Target, a NolW-like domain-containing protein from Pseudomonadota (possibly a single domain of it): MKRLFLPVLLLLPLSSQAAETVTITAEQWARPRTAEAVLAFPGLGPLLEEFERAPDSRIVIRHGGDDEAVLWVEELRSWLVALGVPAARIRLQADLATAEHVLLDARARGSEP

Starting design, a 63-residue minibinder: ESELQRYFKSLPDLAGLRFYGAVRKILRAKGVEGAGQISFEEALEAVDSFTPEELEEIMRAIQ

Modelled complex:
């Protein structure tokens, strides 16, 4: 019964990922949207820092093509503008098959398909 | 919390985001470490230390 121990070997030496993609779900969007709630969306702060660090970059919002998705993405865009993102540096892509979430990332110009 | 904090906390959604963006900009201009990662509550706390000129800049941003 001499139990060993499996010392918690921290074996996560390869977690190096850039290009973080922020996911905002329709469920998160359906909640009351205060400034505090929007700022708490996971990954939004780091996305803004990455965007601000790269003056040639754009925030790309990928969304569904239906009218409901377009409406809430337009509202999301206005919130980014309120946070200081220039409207000319936001790009919308209606290339998702679902309206259940949108994806945001910061991309260097010319790296988009 | 101060009356200034309470005022900014009560702003409607877009004005609240403009407030946050302005505070963030001011702190970055002052060289404050970690300014790009402050929470909304930290932004509220920061306003008590701002000069009248900085507060005026925030007021312009939320208009």
């Amino acid at each position: 019964m001499k139990r060993l121990f499996l010392p918690v070997l921290l074996l996560l030496p390869l977690s190096s990922q850039a290009a973080e993609t922020v996911t905002i779900t329709a469920e998160q969007w359906a909640r009351p949207r205060t400034a505090e709630a929007v700022l708490a969306f996971p990954g939004l702060g780091p996305l803004l820092e990455e965007f601000e660090r790269a003056p040639d970059s754009r925030i790309v919002i990928r969304h569904g093509g239906d009218d409901e998705a377009v409406l809430w993405v337009e509202e999301l865009r206005s919130w980014l503008v309120a946070l200081g993102v220039p409207a000319a540096r936001i790009r919308l892509q209606a290339d998702l098959a679902t309206a259940e979430h949108v994806l945001l990332d910061a991309r260097a110009r010319g790296s988009e398909p | 919390e101060s009356e200034l904090q309470r005022y900014f906390k009560s702003l409607p959604d877009l004005a609240g985001l403009r407030f946050y963006g302005a505070v963030r900009k001011i702190l970055r201009a002052k060289g404050v470490e970690g300014a790009g990662q402050i929470s909304f509550e930290e932004a509220l706390e920061a306003v008590d230390s701002f000069t009248p000129e900085e507060l005026e800049e925030i007021m312009r941003a939320i208009q």

The site on the target was mostly helical. It combined a hydrophobic patch, formed by A35, L39, W79, A82 and L83, with an acidic flank at E49 and E52. The starting binder faced it mainly with helix 2, placing L14, L17, R18 and Y20 against the patch and pairing R24 and R28 with target E52. Binder Q37, in a loop, hydrogen-bonded to target E49, while F40 in helix 3 rested against target A35, E36 and L39.

All structures and effects on binding described here were computed, and none was measured. Each variant was built from and compared with the parent, the best design up to that point.

## Variant 1: G16A and L17W

With G16A and L17W, the binder was less likely to bind, by the model. In the parent, G16 only grazed target A35, whereas L17 sat amid target A35, V38, L39, W79, A82 and L83. The variant could not be placed reliably. Tryptophan may have been too bulky for that pocket, and the starting design remained the parent.

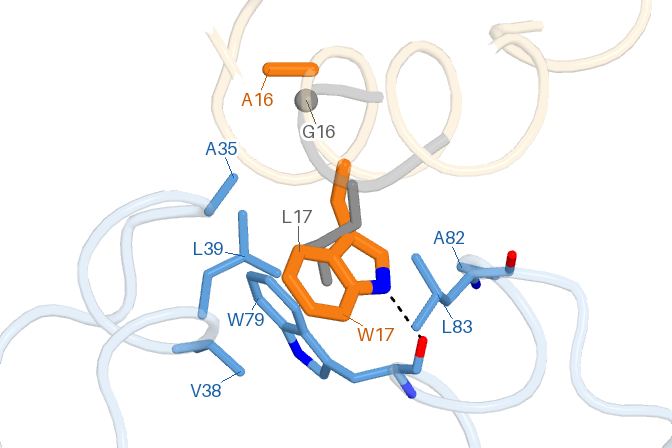
Binder L17W and G16A beside target A35, L39, W79 and L83, with old side chains in gray, new ones in orange and target residues in blue. Only one of the repeated predictions is pictured each time, with dashes for its possible hydrogen bonds; the discussion ignores those that don't recur across predictions.

## Variant 2: L14K and G21A

L14K together with G21A gave a predicted gain. Binder L14 had touched only target W79. Lysine kept that contact, extended along S78 and A82, and added a hydrogen bond to S78 and a salt bridge to E75. Its hydrocarbon stem and charged tip suit the border between a hydrophobic patch and polar surface.

Binder A21 settled against target L83, which glycine had hardly reached, and alanine also tends to stabilize helices. Binder D13 gained contact with target W79. Either replacement could have supplied the gain, and both were carried forward.

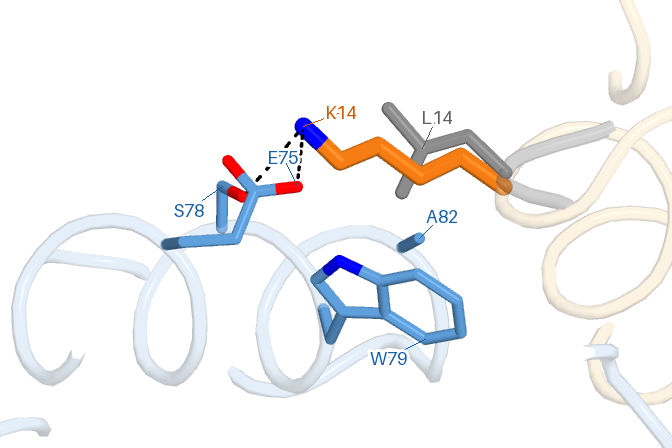
Binder L14K with target E75, S78, W79 and A82.

## Variant 3: R28L and Q37L

The modelled interface improved with R28L and Q37L. Binder L37 gave up the glutamine's hydrogen bond to target E49 but lay across G45, P46 and E49, where a nonpolar side chain can cover the proline ring and exposed backbone. Binder L28 lost the salt bridge to target E52 and found no lasting partner. The contacts therefore pointed to position 37 as the source of the gain, without isolating it. This variant became the parent.

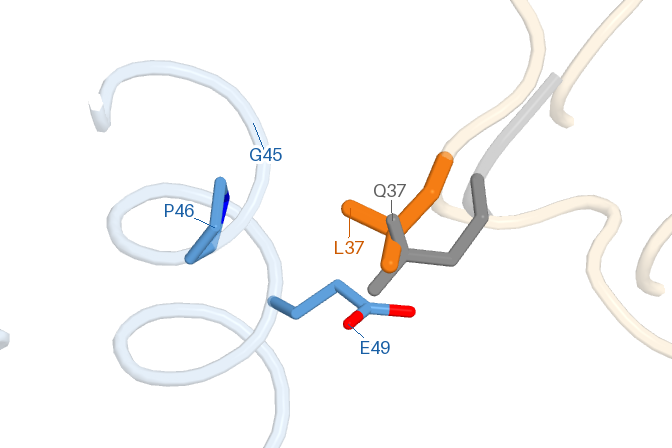
Binder Q37L with target G45, P46 and E49.

## Variant 4: L17Q and L37K

L17Q and L37K brought a large predicted loss. The parent's L17 had filled the target's hydrophobic pocket and its L37 had covered target G45 and P46, and the model found no dependable arrangement without them. Burying a polar amide at 17 was probably costly, and any attraction between K37 and target E49 did not rescue the pair.

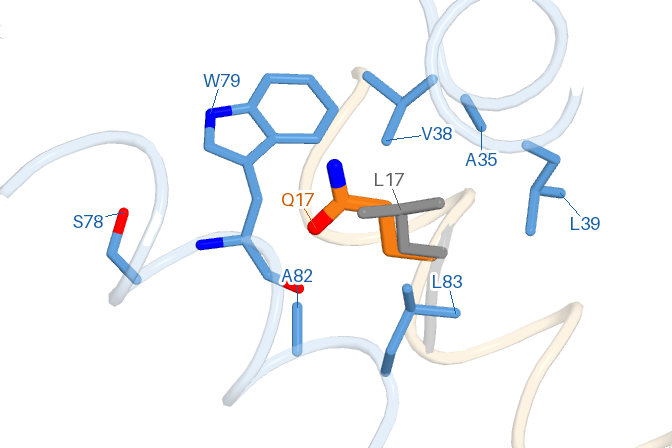
Binder L17Q, with the variant laid onto the parent's pose, among target A35, L39, W79, A82 and L83.

## Variant 5: L17I and A21G

Combining L17I with A21G was expected to reduce affinity sharply. The binder's position on the target became uncertain. Isoleucine is as hydrophobic as leucine but branches nearer the backbone, so it may have fitted poorly between target L39, W79 and L83. Glycine at 21 removed the methyl group that met target L83. The starting design had managed with G21, which cast some suspicion on the isoleucine.

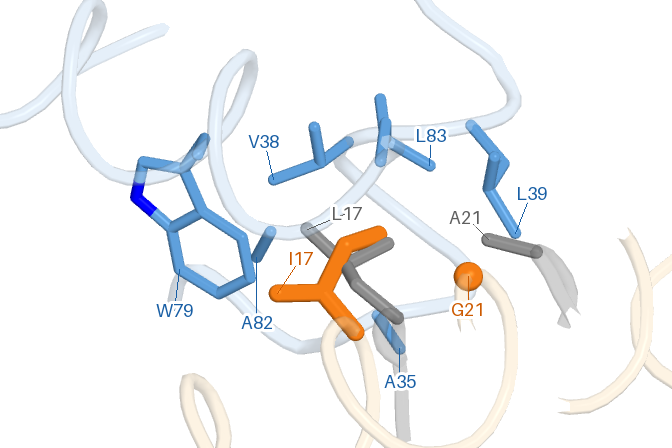
Binder L17I and A21G near target L39, W79, A82 and L83.

## Variant 6: D13S and L37E

Under D13S and L37E, the modelled interface deteriorated badly. Binder S13 touched target T34 in place of W79, and binder K14 lost contact with target A82. At 37, glutamate left target G45 and P46 uncovered and only brushed E49, plausibly because the like charges repelled. The parent was kept.

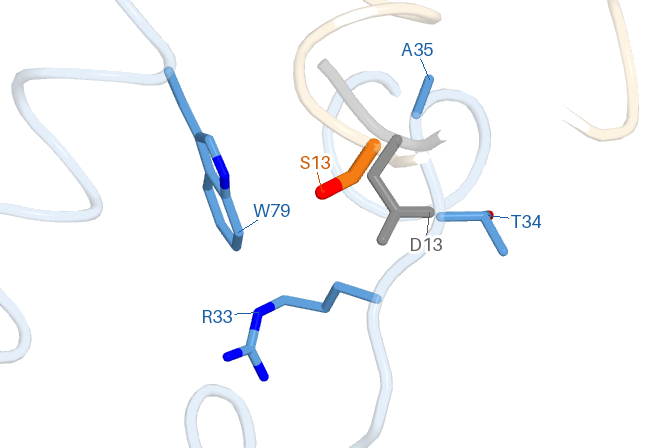
Binder D13S with target R33, T34, A35 and W79.

## Variant 7: K14V and F40R

The variant carrying K14V and F40R was far less likely to bind, by the model. No trustworthy complex emerged. Valine is too short to follow the lysine's path along target W79 and cannot hydrogen-bond to S78 through its side chain. Arginine at 40 put a charge where an aromatic ring had covered target A35, E36 and L39. Either change could have been responsible.

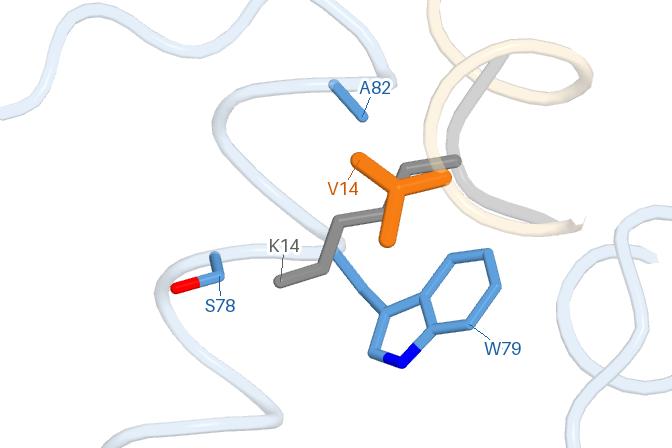
Binder K14V with target S78, W79 and A82.

## Variant 8: K14R and L17D

A steep predicted loss followed K14R and L17D. The model could not settle on a binding geometry. Arginine preserved the positive charge near target S78, while aspartate placed a short, charged group in the nonpolar pocket that L17 had occupied. The cost of stripping water from that carboxylate seemed the likelier cause.

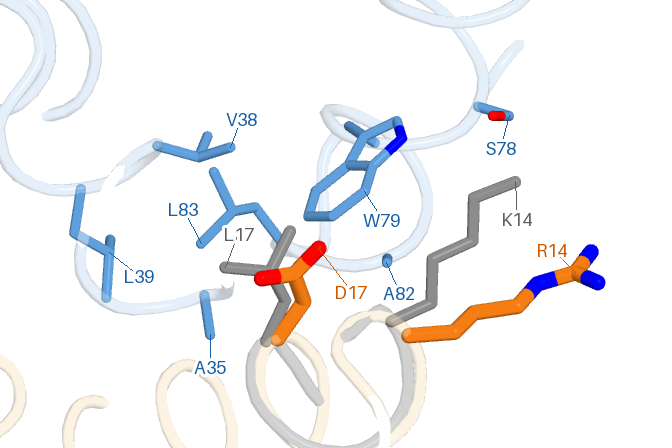
Binder L17D and K14R, with the variant laid onto the parent's pose, near target L39, S78, W79 and L83.

## Variant 9: L17E and Y20A

L17E paired with Y20A was expected to reduce affinity greatly. Binder L17 and Y20, a helical turn apart, had jointly covered target L39 and L83. The replacements introduced a charge and removed a ring from that same area, which probably explained why the variant had no well-defined placement. The parent was still variant 3.

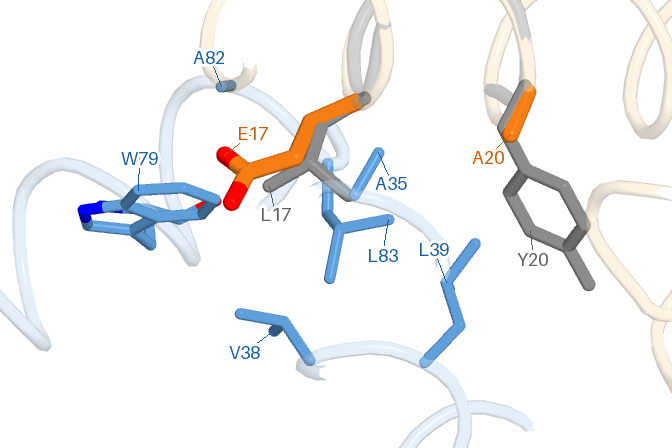
Binder L17E and Y20A, with the variant laid onto the parent's pose, near target L39, W79 and L83.

## Variant 10: G16Q and L28K

G16Q and L28K were expected to enhance affinity substantially. Where binder L28 had lacked a steady partner, K28 formed salt bridges with target E49 and E52, and binder R24 now reached E49 as well. The acidic flank thus faced a matching pair of long, basic side chains.

Binder Q16 rested against target A35, which glycine had only skimmed. Nearby, binder D13 gained contact with target T34 and a hydrogen bond to the backbone of A35. Binder K14 slipped off target A82, and binder F40 off target A35. Both ends of the interface had changed, so neither replacement could take sole credit. This variant became the parent.

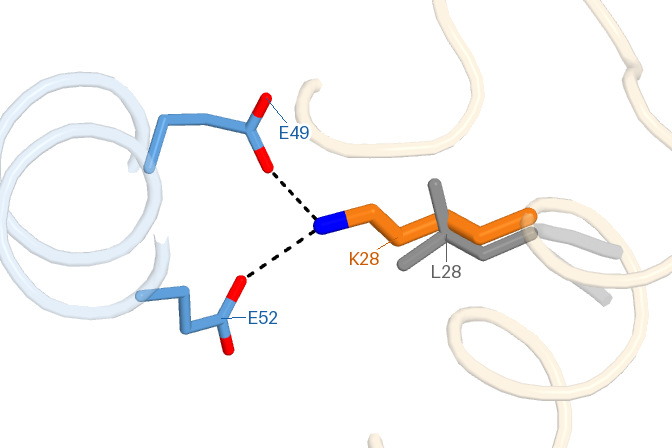
Binder L28K with target E49 and E52.

## Variant 11: R18A and R24E

R18A and R24E left the binder much less likely to bind, by the model. It could no longer be positioned with any certainty. Alanine shortened the side chain that had lain against target A82, and glutamate reversed the charge that had paired with target E49 and E52. Repulsion from the acidic flank was a plausible cause.

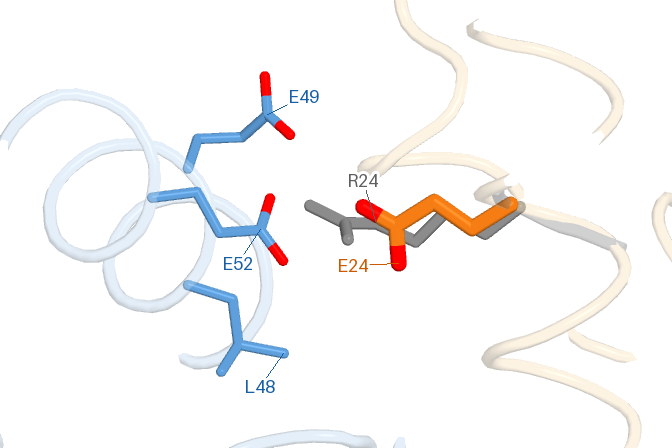
Binder R24E, with the variant laid onto the parent's pose, beside target L48, E49 and E52.

## Variant 12: K28H and L37S

For K28H with L37S, the result was a large predicted loss. Histidine, shorter than lysine and mostly uncharged, lost the salt bridges to target E49 and E52 and scarcely reached E52. Serine uncovered target G45 and P46, keeping only a faint contact with E49. Binder K14 regained target A82, but that did not make up for the changes, and the parent stayed.

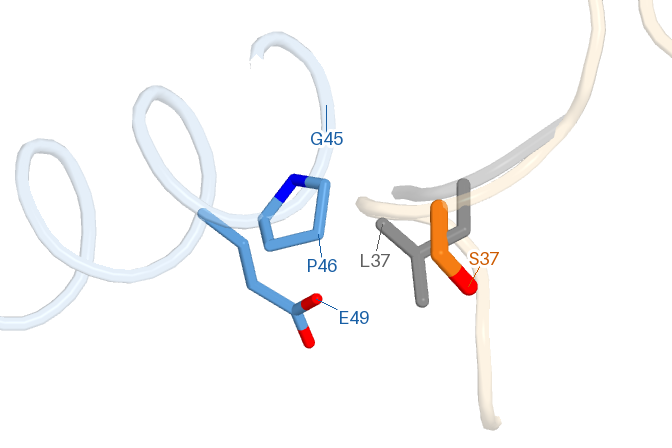
Binder L37S with target G45, P46 and E49.

## Variant 13: K14R and L17W

The modelled interface deteriorated severely with K14R and L17W. The variant lacked a credible docked position. As in variant 1, tryptophan may have overfilled the pocket beside target L39, W79 and L83. Arginine might also have disturbed the contacts with target S78 and W79, but it was only ever tried alongside a replacement of L17.

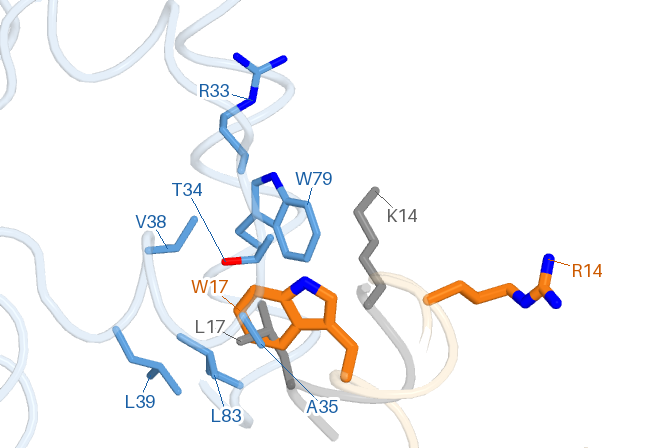
Binder L17W and K14R near target A35, L39, W79 and L83.

## Variant 14: D13H and A21L

D13H and A21L produced a heavy predicted loss. The model gave no reliable complex. Binder D13 had lain against target T34 and W79 and hydrogen-bonded to the backbone of A35, an arrangement that a histidine ring might not reproduce. Leucine at 21 may have crowded target L83, where alanine already made contact.

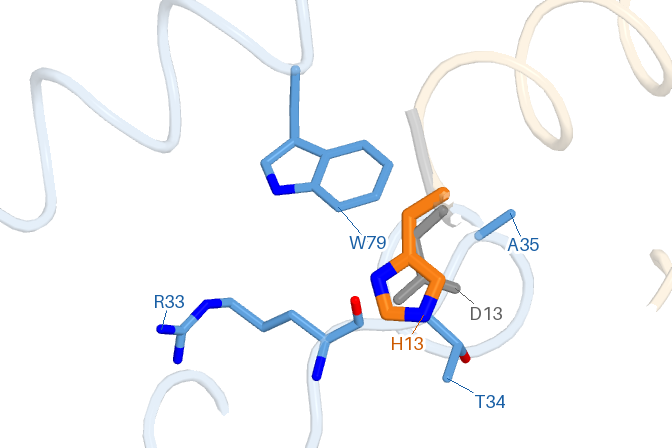
Binder D13H with target R33, T34, A35 and W79.

## Variant 15: Y20H and L37V

With Y20H and L37V, affinity was expected to fall markedly. Binder H20 kept contact with target L39 but lost L83, while V37 still covered target G45 and P46 but fell short of E49. Binder R24 lost its salt bridge to target E49 and binder F40 left target E36, although binder K14 recovered target A82. Modest trimming at these positions appeared to loosen their neighbours too, and the parent was retained.

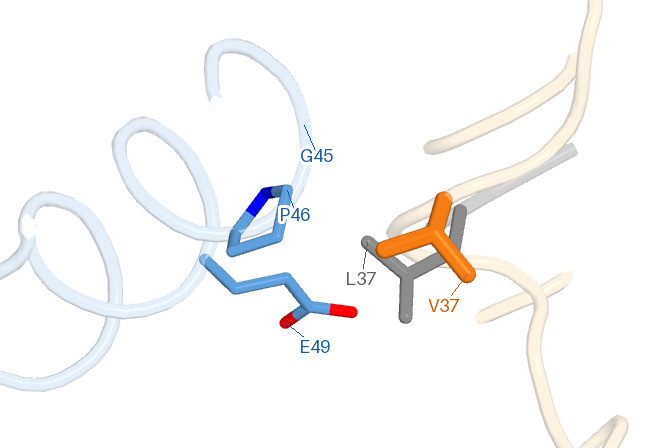
Binder L37V with target G45, P46 and E49.

## Variant 16: K14L and R24Y

The pair K14L and R24Y was far less likely to bind, by the model. Its placement was unresolved. Leucine could not keep the hydrogen bond to target S78, and tyrosine could not form salt bridges with target E49 and E52. Since the starting design had tolerated L14, the lost charge at 24 was the stronger suspect.

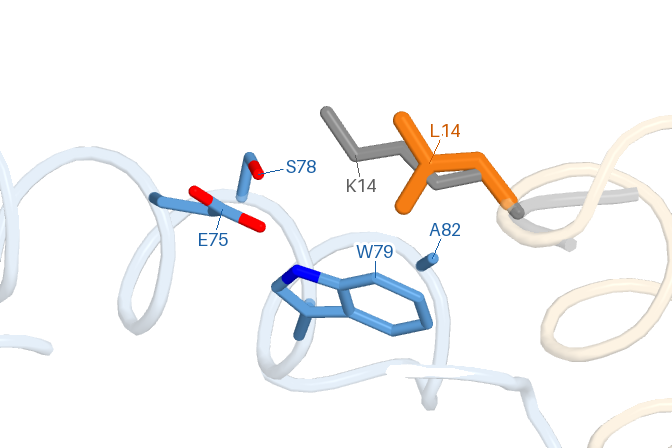
Binder K14L with target E75, S78, W79 and A82.

## The final design

Variant 10 was the best design overall. It differed from the start by L14K, G16Q, G21A, R28K and Q37L, had a confidently modelled interface and was predicted to bind far better.

Final sequence: ESELQRYFKSLPDKAQLRFYAAVRKILKAKGVEGAGLISFEEALEAVDSFTPEELEEIMRAIQ

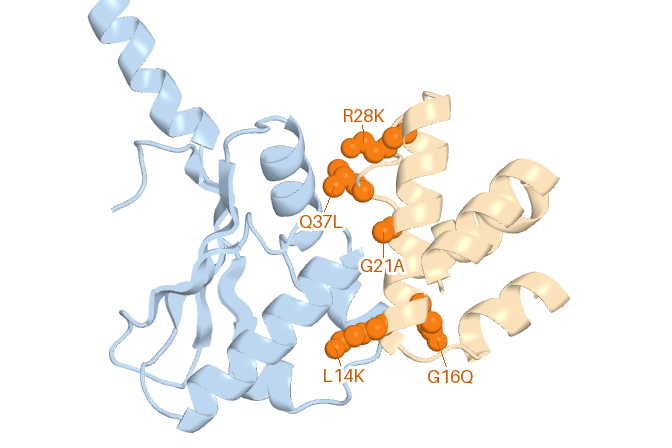
The final complex, with the target in pale blue, the binder in pale orange and side chains that differ from the start as orange spheres.

## What the target wanted

Because replacements always came in pairs, the preferences at single positions remained inferences. The predictions favored a hydrophobic centre, with binder L17 seated among target A35, L39, W79, A82 and L83. Every variant with a larger, beta-branched, polar or acidic residue there fared worse. Around it, they favored tyrosine at 20 over target L39 and L83, a small alanine at 21, and the long R18 against target A82. Binder F40 and L37 extended the nonpolar cover to target L39 and P46.

At the edges, the predictions favored polar side chains with the right reach: binder D13 at the backbone of target A35, Q16 against that same residue, and K14 along target W79 with its tip at S78. Target E49 and E52 were best met by long, positive side chains, here binder R24 and K28. The changes to avoid, by the model, were charge or extra bulk in the central pocket, acidic residues facing the acidic flank, and shorter side chains at binder positions 20 and 37.